The target is a NifB/NifX family molybdenum-iron cluster-binding protein from Paenibacillaceae.

Target sequence: MKIAFASINGKYLDCHFGQCSSFSIFSFSANGYKWLESRSMPEYSEETHGHERIQSRVDAIRDCKLLFVSTIGNEAVQRLMNAGIMTIKVNAGTEIIAQLEKMRLMLMEHPPLWLLRAMLRSDDDEKGEEA

Starting binder sequence: SSFLEEFGFDESDFSEENKEKREEIMEEFEAVLEDPEEVYEKEEELYDVLEDLVEEGGEDDSPLLSLFQEIFSYLMQLIAEMLQ

Predicted complex (target, then binder):
Amino acid sequence: MKIAFASINGKYLDCHFGQCSSFSIFSFSANGYKWLESRSMPEYSEETHGHERIQSRVDAIRDCKLLFVSTIGNEAVQRLMNAGIMTIKVNAGTEIIAQLEKMRLMLMEHPPLWLLRAMLRSDDDEKGEEA
Amino acid sequence: SSFLEEFGFDESDFSEENKEKREEIMEEFEAVLEDPEEVYEKEEELYDVLEDLVEEGGEDDSPLLSLFQEIFSYLMQLIAEMLQ
Repeated sequence: MKIAFASINGKYLDCHFGQCSSFSIFSFSANGYKWLESRSMPEYSEETHGHERIQSRVDAIRDCKLLFVSTIGNEAVQRLMNAGIMTIKVNAGTEIIAQLEKMRLMLMEHPPLWLLRAMLRSDDDEKGEEA
Repeated sequence: SSFLEEFGFDESDFSEENKEKREEIMEEFEAVLEDPEEVYEKEEELYDVLEDLVEEGGEDDSPLLSLFQEIFSYLMQLIAEMLQ
């Protein structure tokens, strides 16, 4: 499955979802995790509606099942959950790799149901694309 | 009530329409606070409430989804600490 991290530098979670300039994208499976790409967000040059900023970011990670972020507003959480993207809020300055290691430990030791369901939905999406 | 305040919420943030769902979420989460191992048994019920909110959700559900997100984030940290 794909996991998005709201990060300026690809190392730390330290930006607001609605203002984040990029997302770091990882694959996650029983075999571990792998960096895939950095997705840059366009800069808004003027005061635009906040919902346009939020929606463009949701669209940019719509293929992900999980988002890690340090700061996020209520509207963004609602839009992400409506898109099937589970949001996990962590302390600002948390390392991306540290979160991926926590998830790997959960999967190996005692995976919670939401993690298993997220991985199962990703497998179905991949099968559908190949067909 | 004091539990909601720890997560930065007030009862006035929630509509009367969502009060029953909020109370259901809080009841399940309080059980996990008393016995952290119950997180794996209670998560299914919390996830079912989330699915209902997303399917039936209106604009008034935004604070309830944010409460669920805060609880879910806390549960992930709790699980990671228990497994260390």

Every structure and binding outcome here is a computed prediction, not a measurement.

What does E43A+F72L do to the predicted strength of the complex? It weakens it greatly. In the starting binder, E43 on helix 3 rests against the target's P112 and L113 and hydrogen-bonds to the backbone of L113 and W114. F72, on binder helix 4, meets the target's M86, I88 and W114. Alanine cannot make those side-chain bonds and leucine offers less surface, but either edit could be responsible. The starting binder remains the incumbent, the best design so far and the basis for the next mutant.

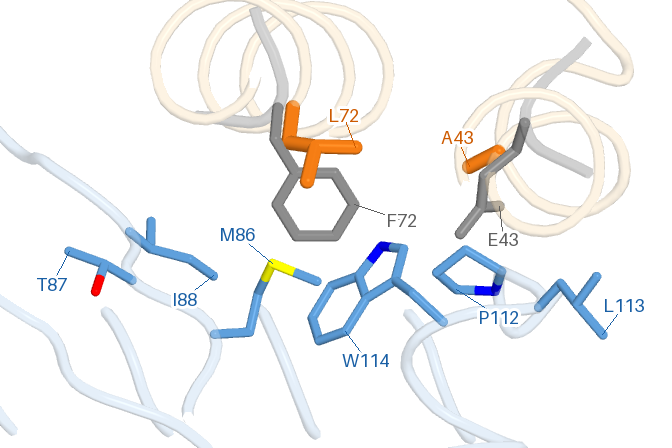
E43A+F72L overlaid on the incumbent's pose near target M86, I88, P112 and W114, with old side chains gray, new ones orange and target residues blue. Throughout, dashed lines are the polar contacts of just the one model drawn; the text follows the consensus of the predictions, so the two can differ.

Is L83K predicted to harm or help the complex? To harm it severely, leaving no reliable placement for the binder. L83, near the end of binder helix 4, lies against the target's L105, M106 and E109. Lysine might seem a partner for that glutamate, but the result suggests that leucine's nonpolar contact matters more.

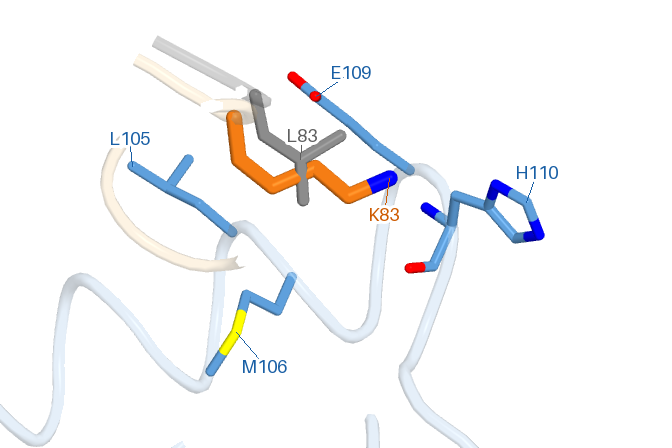
L83K beside target L105, M106, E109 and H110.

Should I expect V54G to leave binding intact or change it? Expect a large change for the worse. The binder's V54, in helix 3, touches the target's M81. Glycine has no side chain to offer the methionine and also tends to loosen helices, and either effect could explain why the mutant finds no settled position.

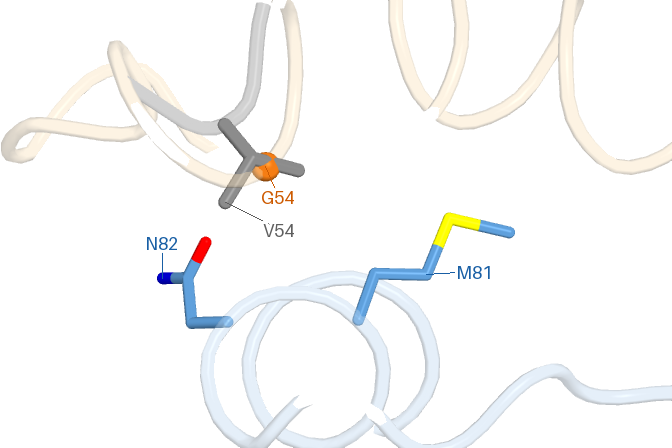
V54G overlaid on the incumbent's pose near target M81 and N82.

With F72S, would the binder be predicted to hold the target more firmly? No, far less firmly. This edit replaces the binder's aromatic ring with a small polar group. Serine probably cannot span the hydrophobic patch formed by the target's M86, I88 and W114.

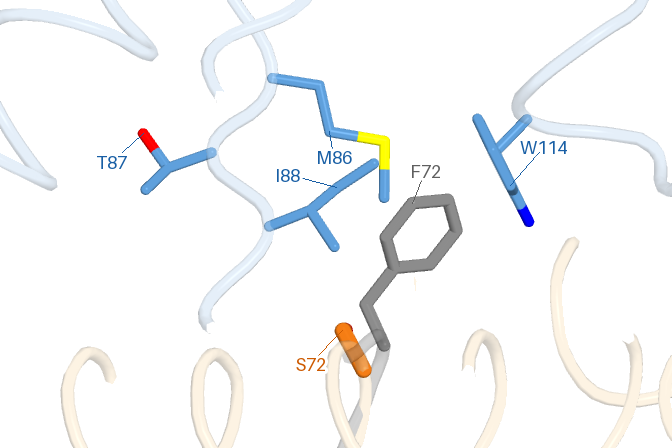
F72S facing target M86, I88 and W114.

What does Y40M do to the modelled complex? It weakens it sharply. Y40, in binder helix 3, leans on the target's loop residues H110 and P112 and hydrogen-bonds to the H110 backbone. Methionine has neither a flat ring nor a hydroxyl, so it probably gives up both the fit and the bond.

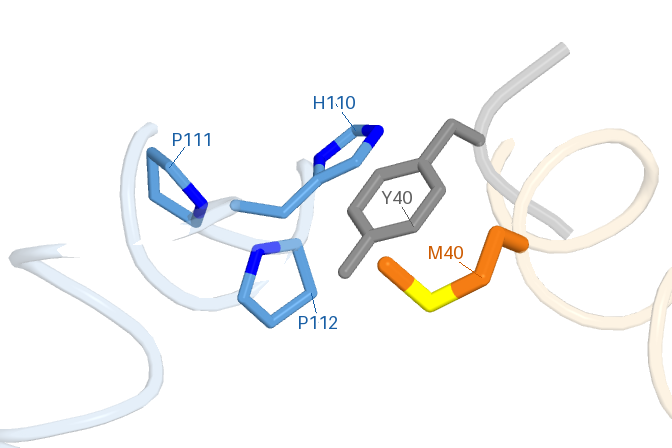
Y40M at the target loop of H110, P111 and P112.

Is F72E harmful or helpful in the prediction? Very harmful, with no dependable binding arrangement. The binder now presents a carboxylate where its ring met the target's M86, I88 and W114. Burying a charge among nonpolar groups is costly, which likely adds to the loss of the ring.

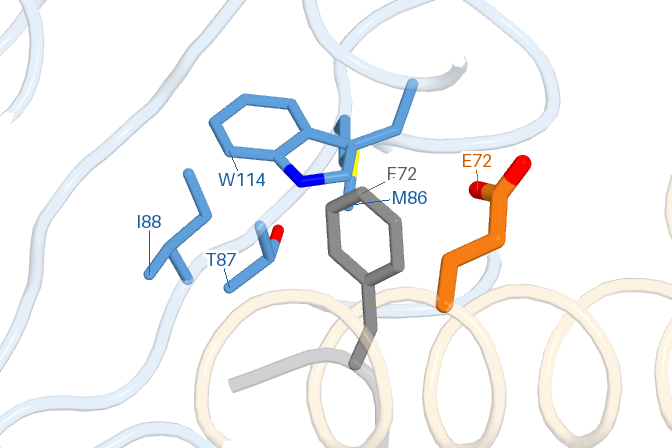
F72E facing target M86, I88 and W114.

Should I expect E70N+F72I to preserve binding or alter it? Expect it to become much worse. E70 on binder helix 4 forms a salt bridge with the target's K89, which neutral asparagine cannot do. Isoleucine keeps binder position 72 hydrophobic but changes its shape. The two effects cannot be separated, although every mutant so far that lacks F72 has fared badly.

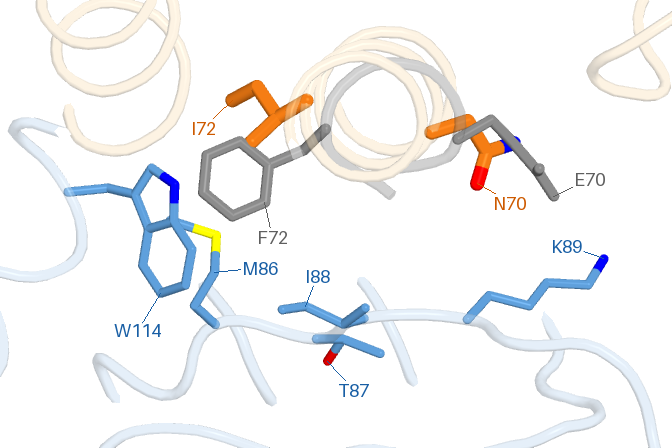
E70N+F72I overlaid on the incumbent's pose near target M86, I88, K89 and W114.

Would P63L give a firmer predicted hold on the target? No, a far weaker one. P63, early in binder helix 4, has no lasting contact with the target, so contacts do not explain this. Proline may help shape the start of the helix, where the binder's S62 and S66 hydrogen-bond to the target's N74.

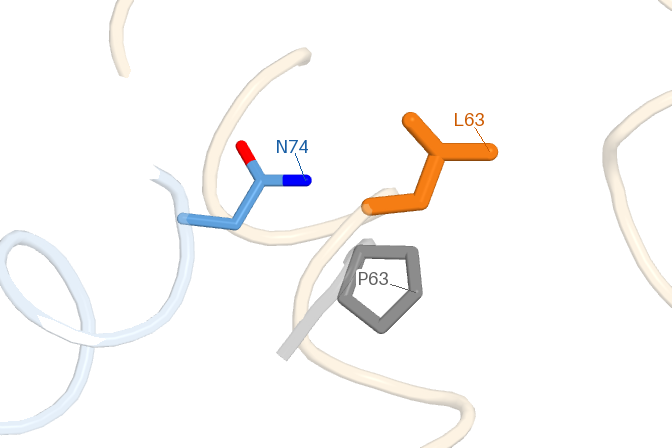
P63L near target N74.

What does E59P do to the computed strength of the complex? It strengthens it. E59, at the start of binder helix 4, only grazes the target's Q78. Proline makes no persistent contact, and the binder's L83 loses touch with the target's L105, so the contacts do not account for the gain. Proline often suits the first turn of a helix and may steady this one. The E59P mutant becomes the incumbent.

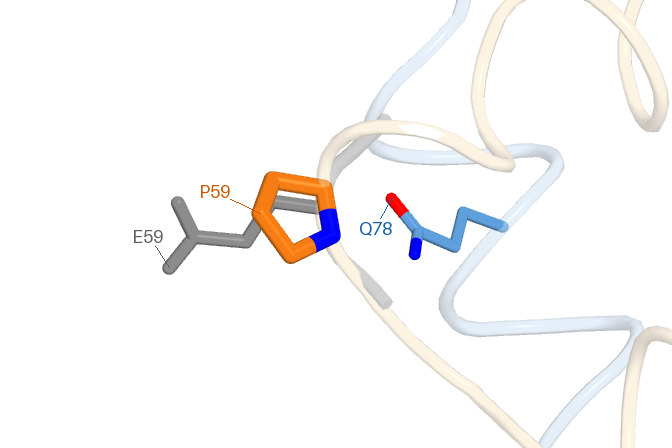
E59P near target Q78.

Does Q69R+I79V help or harm predicted binding? It harms it badly, and no convincing complex forms. Both edits lie on binder helix 4, where Q69 sits against the target's V77, M81 and T87, and I79 against its M106 and P112. Arginine may be too long and charged for the first site, or valine too short for the second.

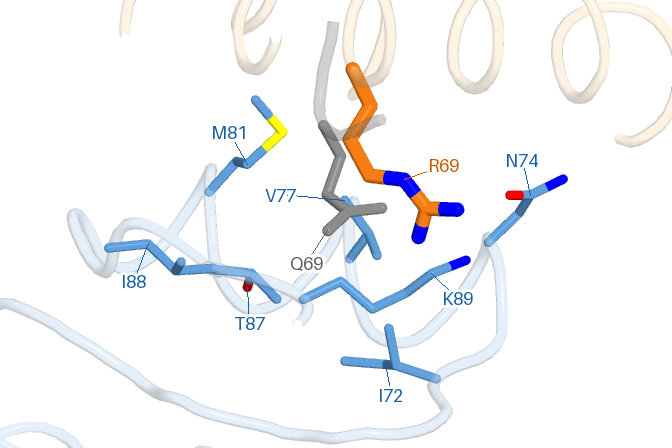
The Q69R edit among target V77, M81, T87 and K89.

Should I expect L50F to leave binding as it is? No, expect a change for the worse. In the incumbent, L50 on helix 3 just brushes the target's M81. Phenylalanine finds no steady partner, and the binder's L65 and Q69 both lose contact with M81. Binder Y40 gains target P111 and binder M76 gains target F68, suggesting that the bulkier ring shifts the fit without improving it.

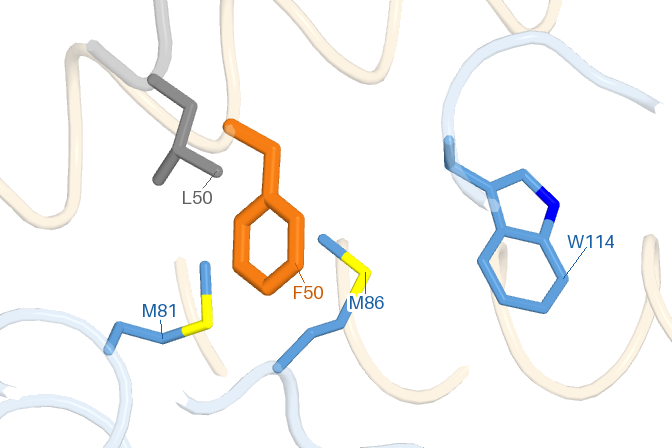
L50F near target M81, M86 and W114.

Had the binder carried E43Q, would its modelled grip be firmer? No, much less firm. The incumbent's E43 touches the target's P112 and L113 and accepts a hydrogen bond from the L113 backbone. Glutamine is nearly the same size, which points to the charge. A carboxylate suits the exposed backbone NH groups at the start of a helix, and that is probably what the target offers here.

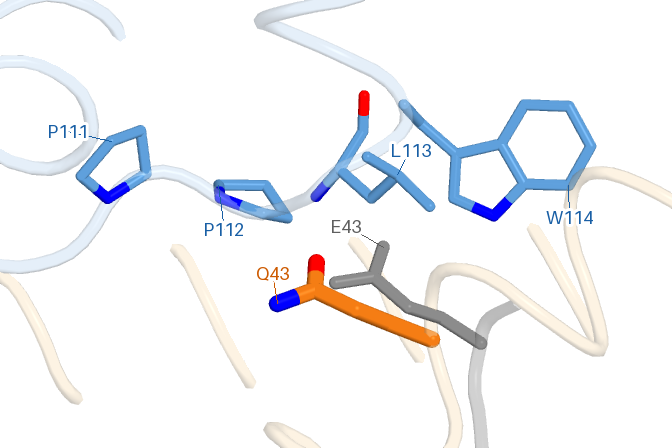
E43Q overlaid on the incumbent's pose near target P112, L113 and W114.

How does Q69R+M76E affect the predicted strength of the complex? It lowers it drastically. M76, in the middle of binder helix 4, nestles among the target's I88, M103 and M106, an unpromising place for a charge. But arginine again displaces the binder's Q69 from target V77, M81 and T87, as it did in another very poor mutant, so the glutamate cannot be singled out.

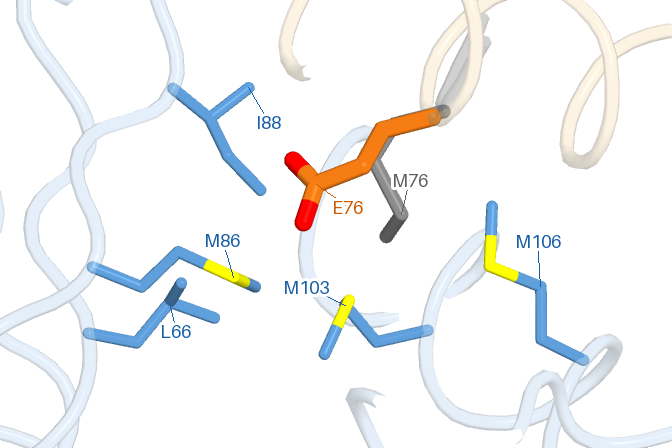
The M76E edit overlaid on the incumbent's pose near target I88, M103 and M106.

Is I79H predicted to be harmful or helpful? Helpful. Histidine keeps the contacts that isoleucine made with the target's M106 and P112 and adds a hydrogen bond to its H110 backbone. A ring that both packs and bonds seems well suited to this junction of helix and loop.

Binder helix 3 adjusts too. Its Y40 gives up the bond to target H110, its E43 trades the target's L113 backbone for W114, and its E44 now touches target P112 and bonds to the L113 backbone. The new incumbent carries E59P+I79H.

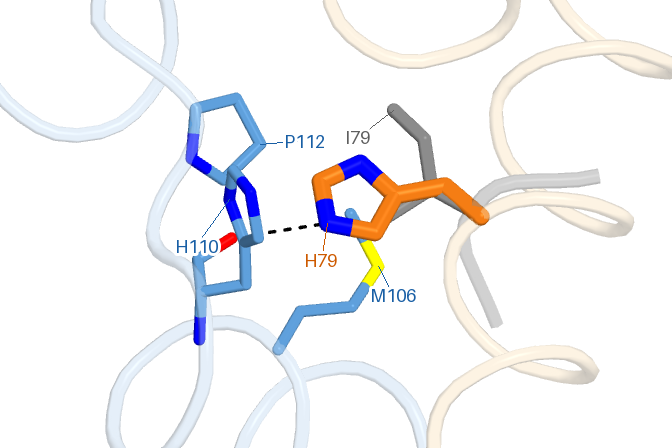
I79H beside target M106, H110 and P112.

Should I expect S62G+H79Q to leave binding intact or change it? Expect it to stay about the same. Binder position 62 swaps a hydrogen bond to the target's N74 backbone for one from its own backbone to Q78. Binder Q79 keeps target P112, loses M106, and bonds to W114 instead of H110, while binder Y40 recovers its bond to H110. These exchanges may roughly cancel, and neither edit is carried forward.

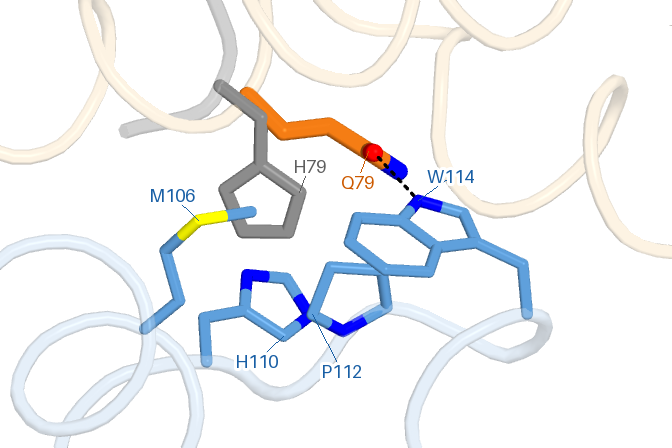
The H79Q edit beside target M106, H110, P112 and W114.

With V54A+Q69A, would the binder be expected to hold on more firmly? Yes, more firmly. Binder A54 still touches the target's M81, though it loses valine's contact with N82. Unlike glycine, alanine keeps a methyl group and favors a helix, which may explain why it is tolerated here.

Binder Q69 had lain against the target's V77 and T87 and bonded to the T87 backbone. A69 instead meets target K89 and forms a backbone-to-backbone hydrogen bond with it, while binder Q84 gains target L105. Smaller side chains may let the binder settle closer, but neither edit can take the credit alone. Both join E59P+I79H in the incumbent.

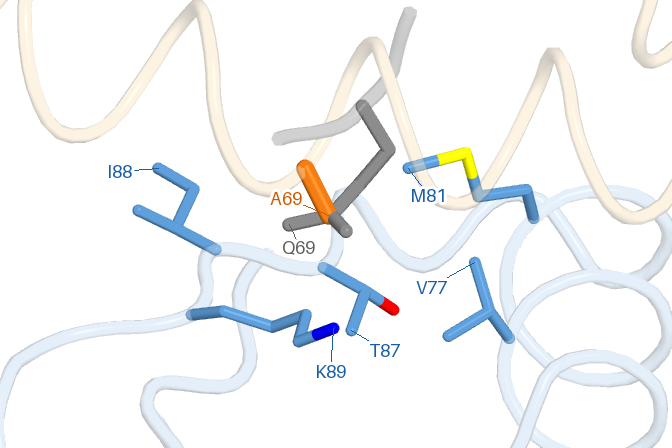
The Q69A edit near target V77, T87, I88 and K89.

What does M76F do to the strength of the modelled complex? It weakens it greatly. The incumbent's M76 reaches the target's F68, I88, M103, M106 and W114. Phenylalanine keeps most of these but exchanges W114 for K102. Binder Y40 gains contacts on the target's loop, while binder E43 loses P112 and binder E44 loses its bonds to the L113 and W114 backbone. The rigid ring probably fits less well than flexible methionine and unseats these neighboring interactions.

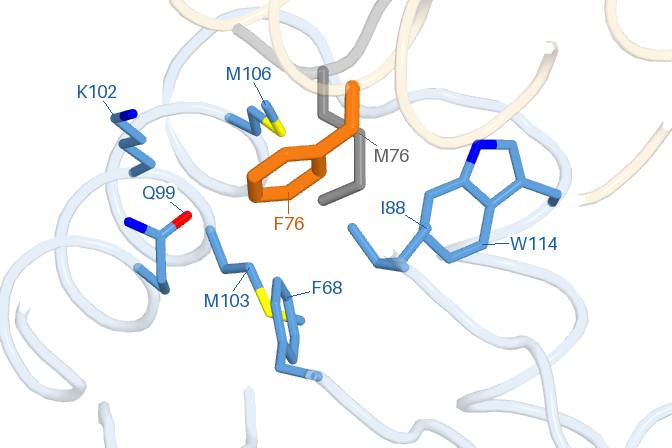
M76F among target F68, I88, K102, M103, M106 and W114.

Is A80I harmful or helpful to the predicted complex? Harmful. A80, on binder helix 4, touches the target's K102, and isoleucine reaches M106 as well. Binder E43 and E44 also gain contacts, with target W114 and P112 respectively, but binder A69 loses both its packing and its backbone bond with target K89. The added bulk may lever the helix away from that strand, and the incumbent stands.

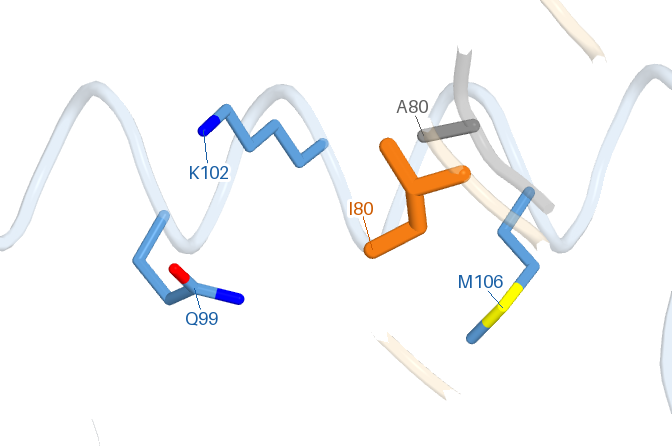
A80I near target Q99, K102 and M106.

The best design overall carries V54A+E59P+Q69A+I79H. It is predicted to bind far better than the starting binder, with a confidently modelled interface.

Final binder sequence: SSFLEEFGFDESDFSEENKEKREEIMEEFEAVLEDPEEVYEKEEELYDVLEDLAEEGGPDDSPLLSLFAEIFSYLMQLHAEMLQ

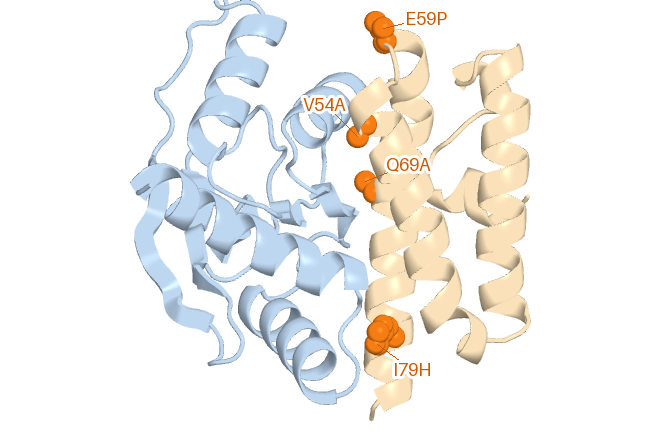
The whole final complex, with the target pale blue, the binder pale orange and side chains that differ from the start as orange spheres.

For this target, the predictions favor a hydrophobic core on binder helix 4: phenylalanine at 72 against target M86 and W114, flexible methionine at 76 in the pocket around target I88, M103 and M106, and leucine at 83 against target L105 and M106. Around the target's H110 to W114 stretch, they favor binder tyrosine at 40, glutamate at 43, and a side chain at 79 that can both pack and hydrogen-bond, such as histidine. In the final model, binder E44 bonds to the backbone of that stretch, and binder D48, E51 and E70 form salt bridges with target R117, R121 and K89 respectively, though none of these was tested alone.

The predictions also favor alanines at binder positions 54 and 69, tested as a pair, alanine at 80, and prolines at 59 and 63. They disfavor charges in the hydrophobic core, loss of the charge at 43, glycine at 54, and bulkier side chains at 50, 76 or 80, where the extra size appears to cost contacts elsewhere.